# Learning a Nanobody Interface, One Replacement at a Time: An Hsp20/Alpha Crystallin Family Protein from Rhodobacterales

Target, an Hsp20/alpha crystallin family protein (possibly one domain of it): MKDEAELCRDWVEIHEESGGDVMVFRPSSDILPPSRRVRRRLELASSGAATGKAAGPNDAPVAESAGSWSREGRTLHVALPGWSGDYDISELTDDRLVLKKR

Starting nanobody, numbered sequentially along the chain: EVQLVESGGGLVQPGGSLRLSCAASGRTDSLNMMAWFRQAPGQEREFVAGILWFGGQTLYADSVRGRFTNSRDNSKNTLYLQMNSLRAEDTAVYYCAAPKKPVILSNIKSSDFDYWGQGTLVTVSS

Co-folded model of the target and the binder:
Amino acid sequence: MKDEAELCRDWVEIHEESGGDVMVFRPSSDILPPSRRVRRRLELASSGAATGKAAGPNDAPVAESAGSWSREGRTLHVALPGWSGDYDISELTDDRLVLKKR
Amino acid sequence: EVQLVESGGGLVQPGGSLRLSCAASGRTDSLNMMAWFRQAPGQEREFVAGILWFGGQTLYADSVRGRFTNSRDNSKNTLYLQMNSLRAEDTAVYYCAAPKKPVILSNIKSSDFDYWGQGTLVTVSS
């Protein structure tokens, strides 16, 4: 319950640090380096809703898909197109989330 | 294990209202959402309304949006469906359901749900 507040954010994937089954995220509020590729975004809401986002007009994020998530210990269960799976939470801090797909 | 029991079905005239209840028992602390489905004779079960277990966010099929209201009594582990402005096409057996794992919300399918009640009949007829 207490740790879920840190997880409930609008996360931006840092594809430069991601690879294989490992995905690295920073909060959308962070200043991020420019990228030629659109960064995927994953919003996890405290309600249990999950939203996948894409770039819209003027690079503003636009919700692309809707799903849900739950957490069991250090396991994150996500049901969302393009993101579905069970993940290990390898790292969770106030400015960083690292997931490893099982 | 989770047990689901529906109640509140009956006969009502078009334009009328009914309130369905679904009592959940067992390992309800592991639930992430509950939903209502309905099945008319000769048709497949279709999603009607859902509610995310935490935070109470509600979801509706387009056919019922604005007429049906989903709600939950956290203290009783009970899901309600308030059905207003009922129409003949709302006639169906209504089922309460819950999944074991999170489900995709943009395309909610009965195959994603694991726990089912036995259903309660709603008949809308003049």

All structures and binding effects here are computed estimates, and only experiments could confirm them.

## Step 1: G55->S + S106->W

What happens when CDR2 trades a glycine for a small polar serine at 55, while CDR3 trades a small serine for a bulky tryptophan at 106?

Prediction: the pair ranks far lower than the starting design, which remains the best design so far. In that design, G55 only grazes the target's S47, while S106 shares a backbone-to-backbone hydrogen bond with the target's A66. The model finds no reliable placement for the variant, so its new contacts cannot be read. Tryptophan's bulk next to A66 is a plausible cause, but the two replacements are not separated.

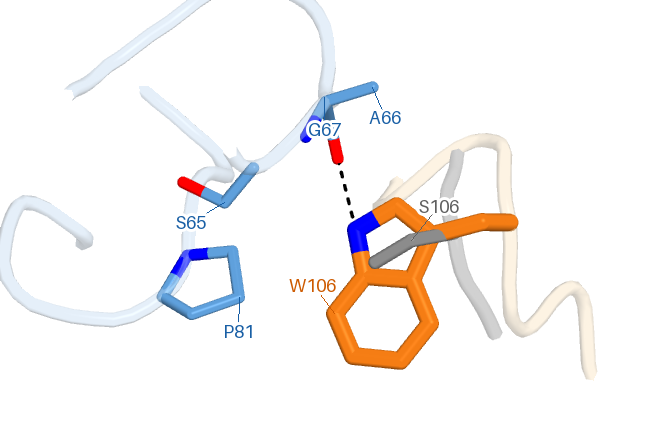
Close-up of S106->W, with the old side chain gray, the new one orange, and target residues S65, A66, G67 and P81 blue. Only one of the repeated predictions is pictured each time, with dashes for its possible hydrogen bonds; only those that persist from model to model count as bonds in the text.

## Step 2: F54->L + I104->V + L105->V

How does the interface respond when three nonpolar side chains, one in CDR2 and two in CDR3, are exchanged for other nonpolar ones?

Prediction: this trio is expected to reduce affinity, and the best design so far is unchanged. Before the change, F54 lightly touches the target's S46, S47 and G48. I104 rests against A79, L80 and P81, and L105 covers A66, G67 and S68 while bonding backbone to backbone with A66. No trustworthy pose emerges for the variant. Each new side chain is smaller than the old one, so lost nonpolar surface may contribute, though no single position can be blamed.

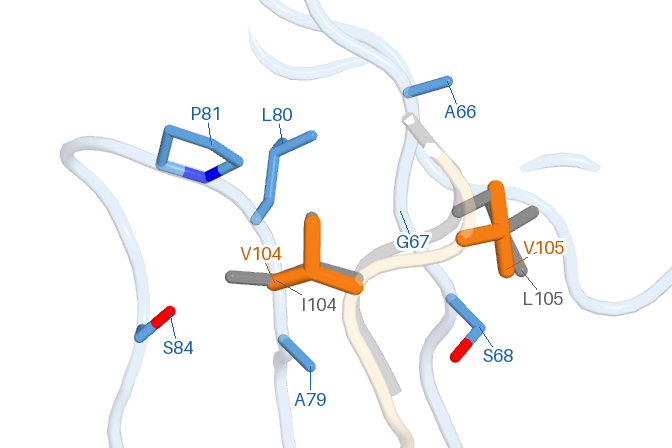
Close-up of I104->V and L105->V beside target residues A66, G67, S68, A79, L80, P81 and S84.

## Step 3: P102->Q + V103->I

In the middle of CDR3, proline becomes the longer, polar glutamine and valine becomes the slightly larger isoleucine. Does binding rise, fall or hold?

Prediction: a large loss, so neither replacement is kept. P102 originally lies against the target's S68, W69, S70 and H77. V103 works through its backbone, which hydrogen bonds with S68. The variant's placement is too uncertain to show which of these contacts survive. Losing proline's rigid ring may matter here, but V103->I changed at the same time.

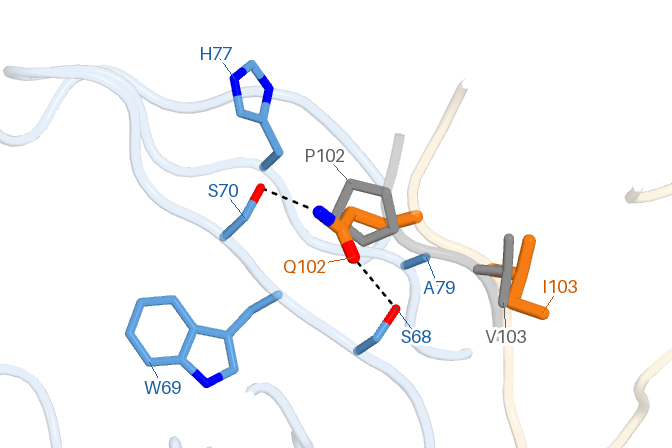
Close-up of P102->Q and V103->I beside target residues S68, W69, S70, H77 and A79.

## Step 4: G55->K + V103->I

The same isoleucine is now tried at 103 with a different partner: a long, positively charged lysine at CDR2 position 55. What changes?

Prediction: almost nothing; the variant ranks level with the best design so far, which stays in place. K55 gains contact with the target's S46 and S47, where G55 only brushed S47. I103 keeps every backbone hydrogen bond that V103 made with S68. Those bonds do not depend on the side chain, which may be why isoleucine is tolerated in this pairing.

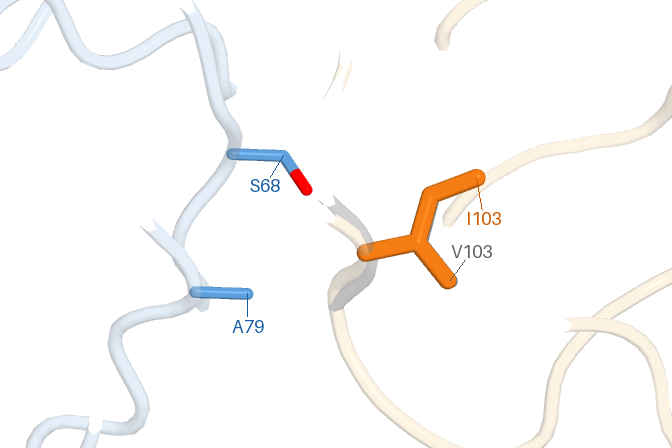
Close-up of V103->I beside target residues S68 and A79.

## Step 5: N32->F + K101->R + S106->D

CDR1 receives an aromatic side chain at 32, while CDR3 swaps one positive charge for another at 101 and gains a negative charge at 106. What is the combined effect?

Prediction: the trio is expected to enhance affinity, and all three replacements are carried forward. N32 had no lasting contact with the target, and F32 now just reaches S70. R101 preserves K101's salt bridge with the target's D86. D106 keeps the backbone pairing with A66, adds a side-chain hydrogen bond to A66's backbone, and touches S65 and A66. L105 loses its contact with S68. The extra polar bond from D106 is a plausible contributor, but the three effects cannot be untangled.

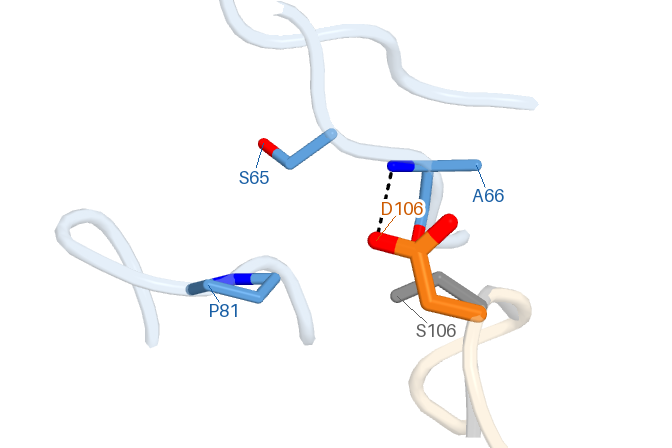
Close-up of S106->D beside target residues S65, A66 and P81.

## Step 6: Q57->N + R101->K + I104->L

Three conservative replacements come next: a shorter amide in CDR2, then lysine for arginine and leucine for isoleucine in CDR3. Does similar chemistry give similar binding?

Prediction: no, the variant ranks lower, and the best design so far stands. Yet the modelled contacts look well preserved. N57 hydrogen bonds with the target's S47, which Q57 had only skimmed along with A49. K101 retains the salt bridge with D86, and L104 still meets A79, L80 and P81. These contacts do not explain the loss, and the step does not reveal which replacement causes it.

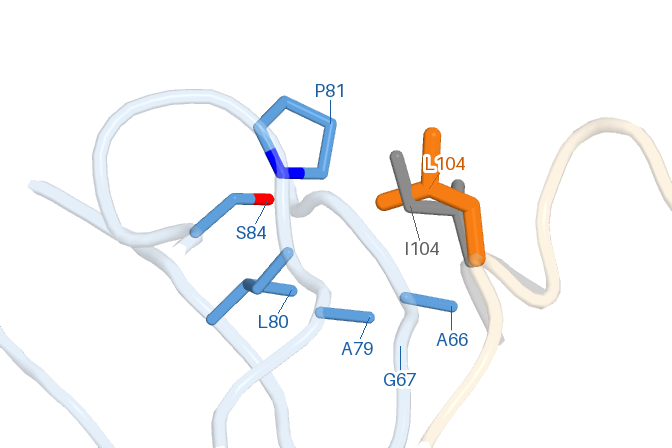
Close-up of I104->L beside target residues A66, G67, A79, L80, P81 and S84.

## Step 7: P102->V + L105->S + D106->F

What if CDR3 exchanges proline for another nonpolar residue at 102, leucine for a small polar one at 105, and aspartate for an aromatic one at 106?

Prediction: binding is expected to diminish severely, and nothing is carried forward. The old P102 touches the target's S68, W69, S70 and H77. L105 covers A66 and G67, and D106 holds A66 through both backbone and side chain. The variant cannot be placed with confidence. Serine offers far less nonpolar surface than leucine, which may be part of the problem, but all three positions are under suspicion.

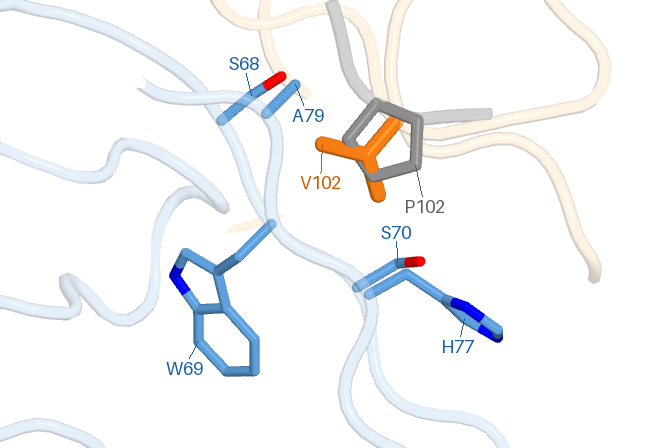
Close-up of P102->V, laid onto the earlier design's pose, beside target residues S68, W69, S70, H77 and A79.

## Step 8: G55->W + L105->T + D106->E

Here D106 keeps its negative charge but gains length as glutamate, while L105 becomes the smaller, more polar threonine and G55 becomes tryptophan. Is the charge enough?

Prediction: the trio ranks far lower, leaving the best design so far untouched. G55 had little to lose, having only light contact with the target's S47. L105 and D106 both engage A66, and D106 also meets S65. The variant's pose is unresolved, so the fate of those contacts is unknown. Glutamate's extra length may disturb a site that suits aspartate, though the other two replacements could equally be responsible.

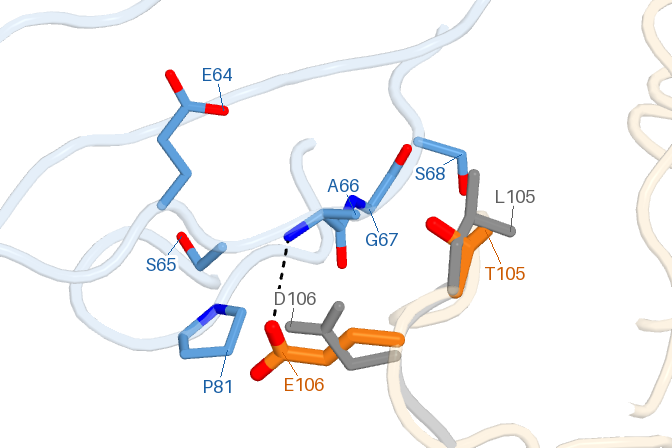
Close-up of L105->T and D106->E beside target residues E64, S65, A66, G67, S68 and P81.

## Step 9: L105->H + D106->F

With CDR2 left alone, what follows from putting a polar ring at 105 and a nonpolar ring at 106?

Prediction: another large loss, and both replacements are dropped. The positions affected are again L105, which sits on the target's A66 and G67, and D106, whose side chain hydrogen bonds to A66's backbone. The model does not settle on a dependable arrangement. Phenylalanine's side chain cannot form the hydrogen bond that aspartate makes, a likely handicap, but histidine's share remains unknown.

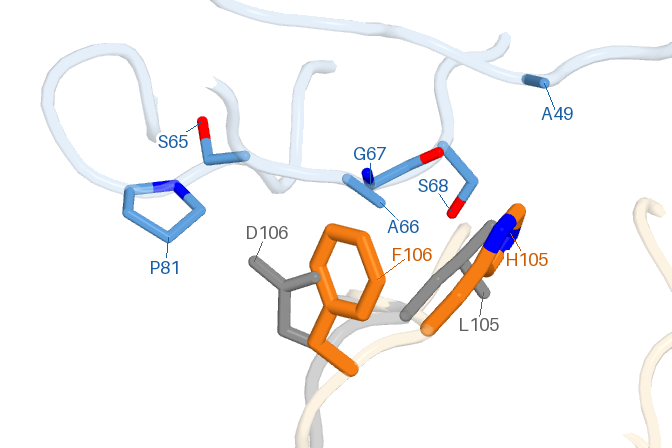
Close-up of L105->H and D106->F, laid onto the earlier design's pose, beside target residues A49, S65, A66, G67, S68 and P81.

## Step 10: D29->S + P99->A

Neither D29 in CDR1 nor P99 in CDR3 has a lasting contact with the target. Can replacing them with serine and alanine matter?

Prediction: yes, the pair is predicted to boost binding, and both replacements join the best design so far. S29 and A99 make no lasting target contact either. The differences appear elsewhere: F32 now rests on the target's S68 and W69, and L105 regains S68. An indirect effect on loop shape is possible, since alanine is less rigid than proline, but the contributions of the two sites are not separated.

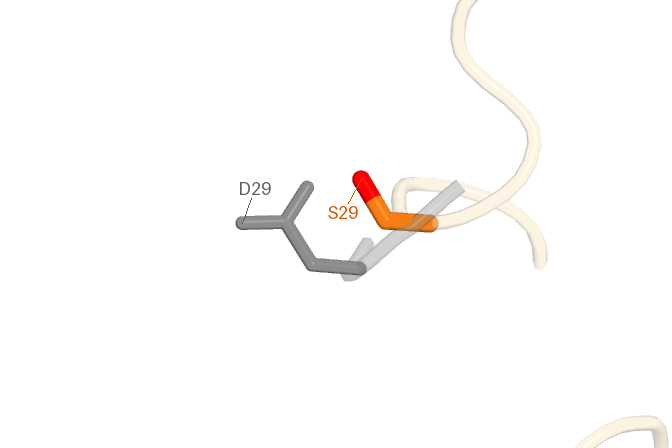
Close-up of D29->S, where no target residue is close enough to be drawn.

## Step 11: F32->Y + R101->F + P102->S

Now F32 gains a hydroxyl, R101 gives up its charge for an aromatic ring, and P102 becomes a small polar serine. What does the model expect?

Prediction: affinity is expected to drop sharply, so the best design so far holds. F32 covers the target's S68, W69 and S70, and P102 shares those three and adds H77. R101 hydrogen bonds with H77 and forms a salt bridge with D86. The new pose is not reliable. Phenylalanine has no charge with which to keep that salt bridge, a reasonable partial explanation for a loss the three replacements share.

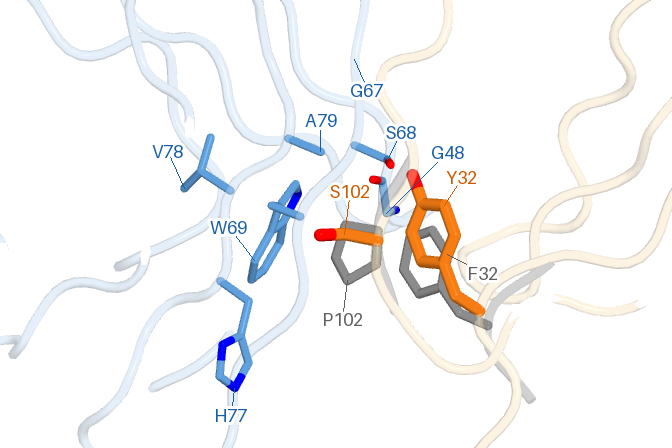
Close-up of F32->Y and P102->S, laid onto the earlier design's pose, beside target residues G48, G67, S68, W69, H77, V78 and A79.

## Step 12: Q57->Y

A single replacement: the polar glutamine at CDR2 position 57 becomes a large aromatic tyrosine. Is that a good trade?

Prediction: it ranks higher, and Y57 is carried forward. Because nothing else changes, the gain belongs to this replacement. Q57's hydrogen bond with the target's S47 disappears, and Y57 rests on A49 instead; L105 also loses its contact with S68. The likely benefit is broader aromatic surface against the small nonpolar alanine, apparently worth more than the lost bond.

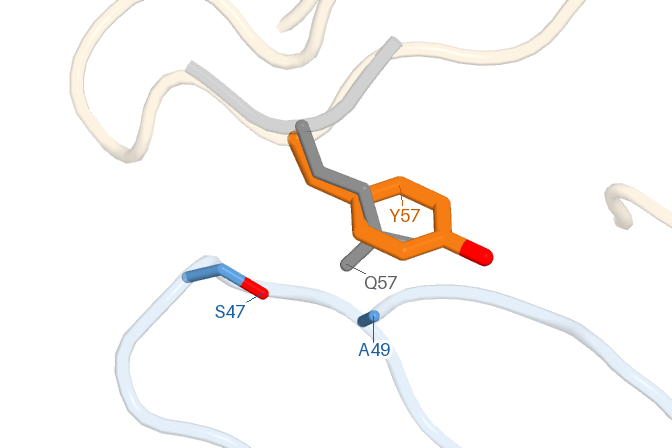
Close-up of Q57->Y beside target residues S47 and A49.

## Step 13: F32->Y + Y57->F

One aromatic residue gains a hydroxyl in CDR1 while another loses one in CDR2. Do the two changes balance?

Prediction: they do not; a large loss is expected, and the best design so far keeps F32 and Y57. The contacts suggest otherwise. Y32 still lies on the target's S68, W69 and S70, and its side chain adds hydrogen bonds to the backbones of G48 and W69. F57 stays on A49, and L52 newly meets S68. Nothing in this picture accounts for the drop, so added contacts are no guarantee of stronger predicted binding.

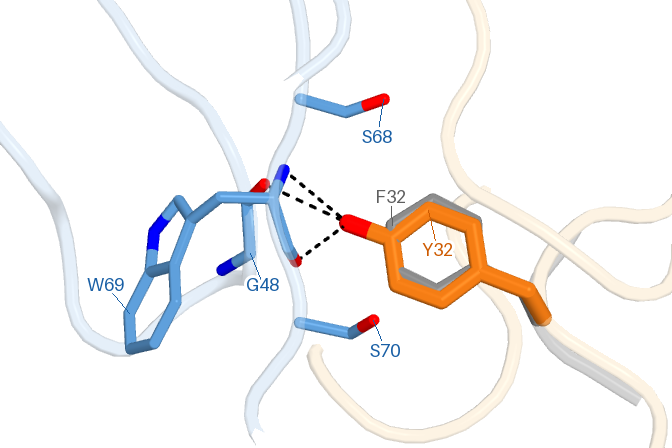
Close-up of F32->Y beside target residues G48, S68, W69 and S70.

## Step 14: L52->I + G55->S + F113->Y

Two CDR2 positions and one near the end of CDR3 change together, all modestly. Does the balance shift?

Prediction: hardly at all; the variant ranks about even, and the best design so far is retained. I52 keeps the target's G48 but gives up A49. S55 adds contact with S47 and a side-chain hydrogen bond to its backbone. F54 now meets S47 and G48, and Y57 also reaches S47. Position 113 has no lasting target contact before or after. Small gains and losses may simply offset one another.

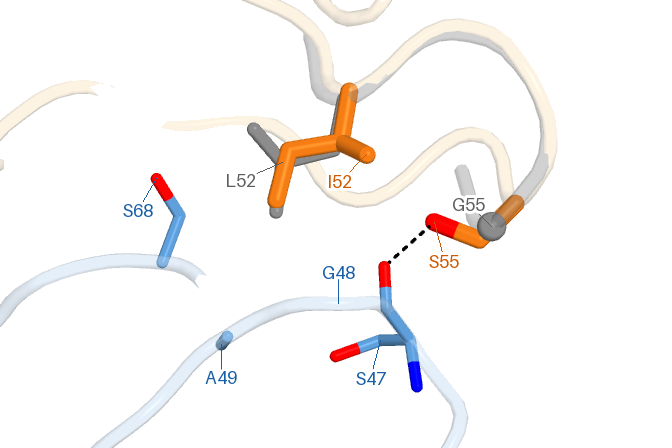
Close-up of L52->I and G55->S beside target residues S47, G48, A49 and S68.

## Step 15: G55->S + F113->Y

What if the previous combination is repeated with the original L52 left in place?

Prediction: again there is no clear change, and neither replacement is adopted. S55 makes the same contact and hydrogen bond with the target's S47, Y57 touches S47, and L52 loses A49. Since this variant and the previous one differ only at 52, leucine and isoleucine appear nearly interchangeable there. The extra bond at S47 brings no visible advantage, perhaps because this loop lies at the margin of the interface.

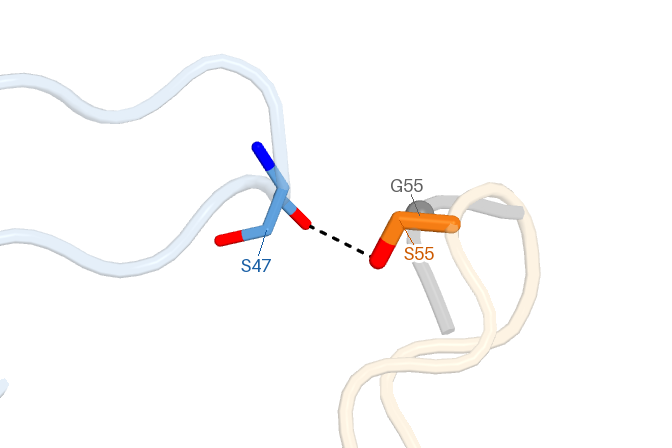
Close-up of G55->S beside target residue S47.

## Step 16: P102->N + V103->I

Isoleucine returns at 103, this time beside a polar asparagine at 102. Where does the pair land?

Prediction: far below the best design so far, which is unchanged. N102 stays on the target's S68 and W69 and gains a hydrogen bond with S70, but loses H77. I103 preserves all the backbone bonds with S68. Meanwhile F32 slips off S68 and W69, even as L52 picks up S68 and Y57 picks up S47. The weakened aromatic contact with W69 may help explain the loss. I103 was tolerated beside K55, so suspicion leans towards N102, without proof.

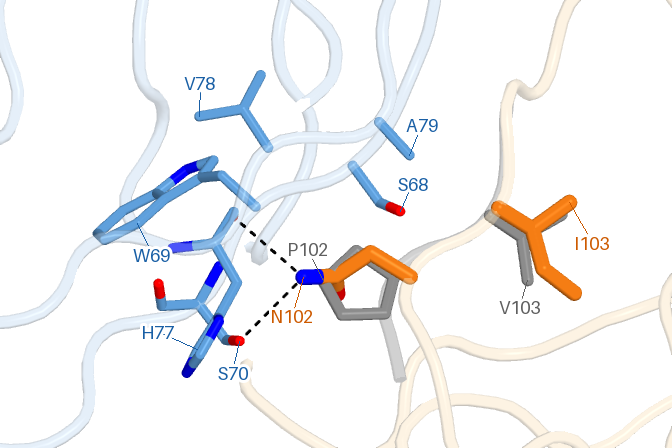
Close-up of P102->N and V103->I beside target residues S68, W69, S70, H77, V78 and A79.

## Step 17: F32->L + G55->L

Finally, leucine replaces the aromatic ring at 32 and the glycine at 55. Can nonpolar character alone do the job?

Prediction: the variant ranks far lower, and neither leucine is kept. L32 holds only the target's S70, losing the S68 and W69 contacts of F32. L55 gains S46 and S47, and P102 gains A79, but these do not compensate. Leucine lacks the flat aromatic surface that F32 offers W69, a probable factor, although L55 may also contribute.

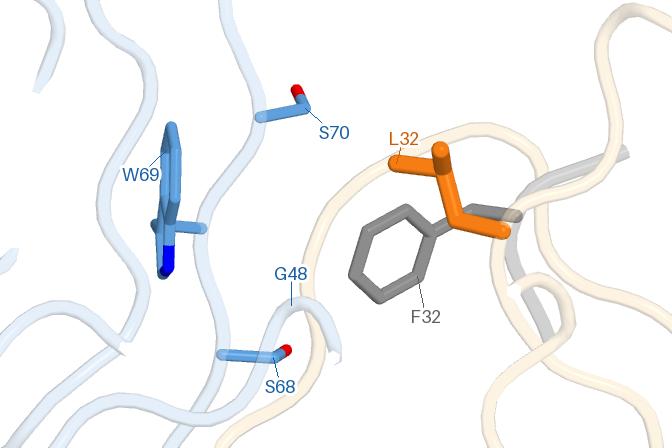
Close-up of F32->L beside target residues G48, S68, W69 and S70.

## The best design overall

The best design is the one reached at step 12. It carries D29->S, N32->F, Q57->Y, P99->A, K101->R and S106->D, and is predicted to bind far better than the starting nanobody: EVQLVESGGGLVQPGGSLRLSCAASGRTSSLFMMAWFRQAPGQEREFVAGILWFGGYTLYADSVRGRFTNSRDNSKNTLYLQMNSLRAEDTAVYYCAAAKRPVILDNIKSSDFDYWGQGTLVTVSS

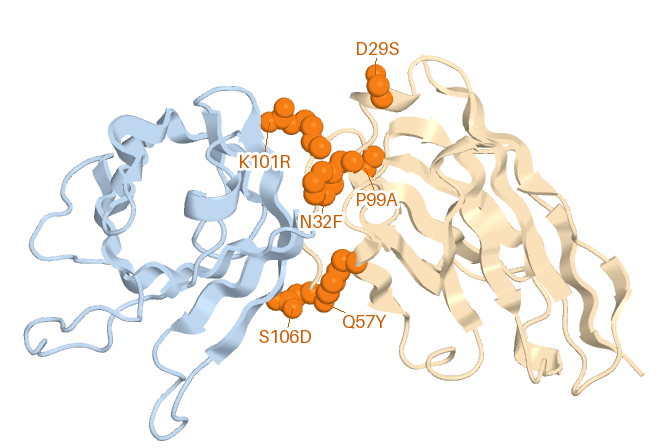
The whole final complex, with the target pale blue, the binder pale orange, and the side chains that differ from the start shown as orange spheres.

## What this target wants from a binder

The predictions favor a CDR3 that lies along the target's S65 to S70 strand. At 102, proline is the residue to keep: glutamine, valine, serine and asparagine all came with large predicted losses, though always alongside other replacements. Position 103 mainly supplies backbone hydrogen bonds to S68, and either valine or isoleucine preserves them. Leucine suits 105, over A66 and G67; valine, serine, threonine and histidine all appeared in losing combinations.

At 106, aspartate is favored for its side-chain bond to A66's backbone. Tryptophan, phenylalanine and even glutamate are best avoided, with the caution that none was tested alone. Position 101 calls for a positive charge facing D86. Arginine is the present choice, but its advantage over lysine is not isolated. Isoleucine at 104 fits against A79, L80 and P81, and neither valine nor leucine improved on it in combination.

Around this core, phenylalanine at 32 is favored beside W69, while tyrosine and leucine came with large predicted losses in combination. Tyrosine at 57, resting on A49, has the clearest support because it was tested by itself. Position 52 accepts leucine or isoleucine. Position 55 offers little: serine or lysine can add contacts with S47 without a predicted gain, and the bulkier tryptophan and leucine appeared only in losing combinations. Lastly, the D29->S and P99->A pair suggests that residues without target contacts can still matter, and step 13 warns that a longer list of contacts need not mean stronger predicted binding.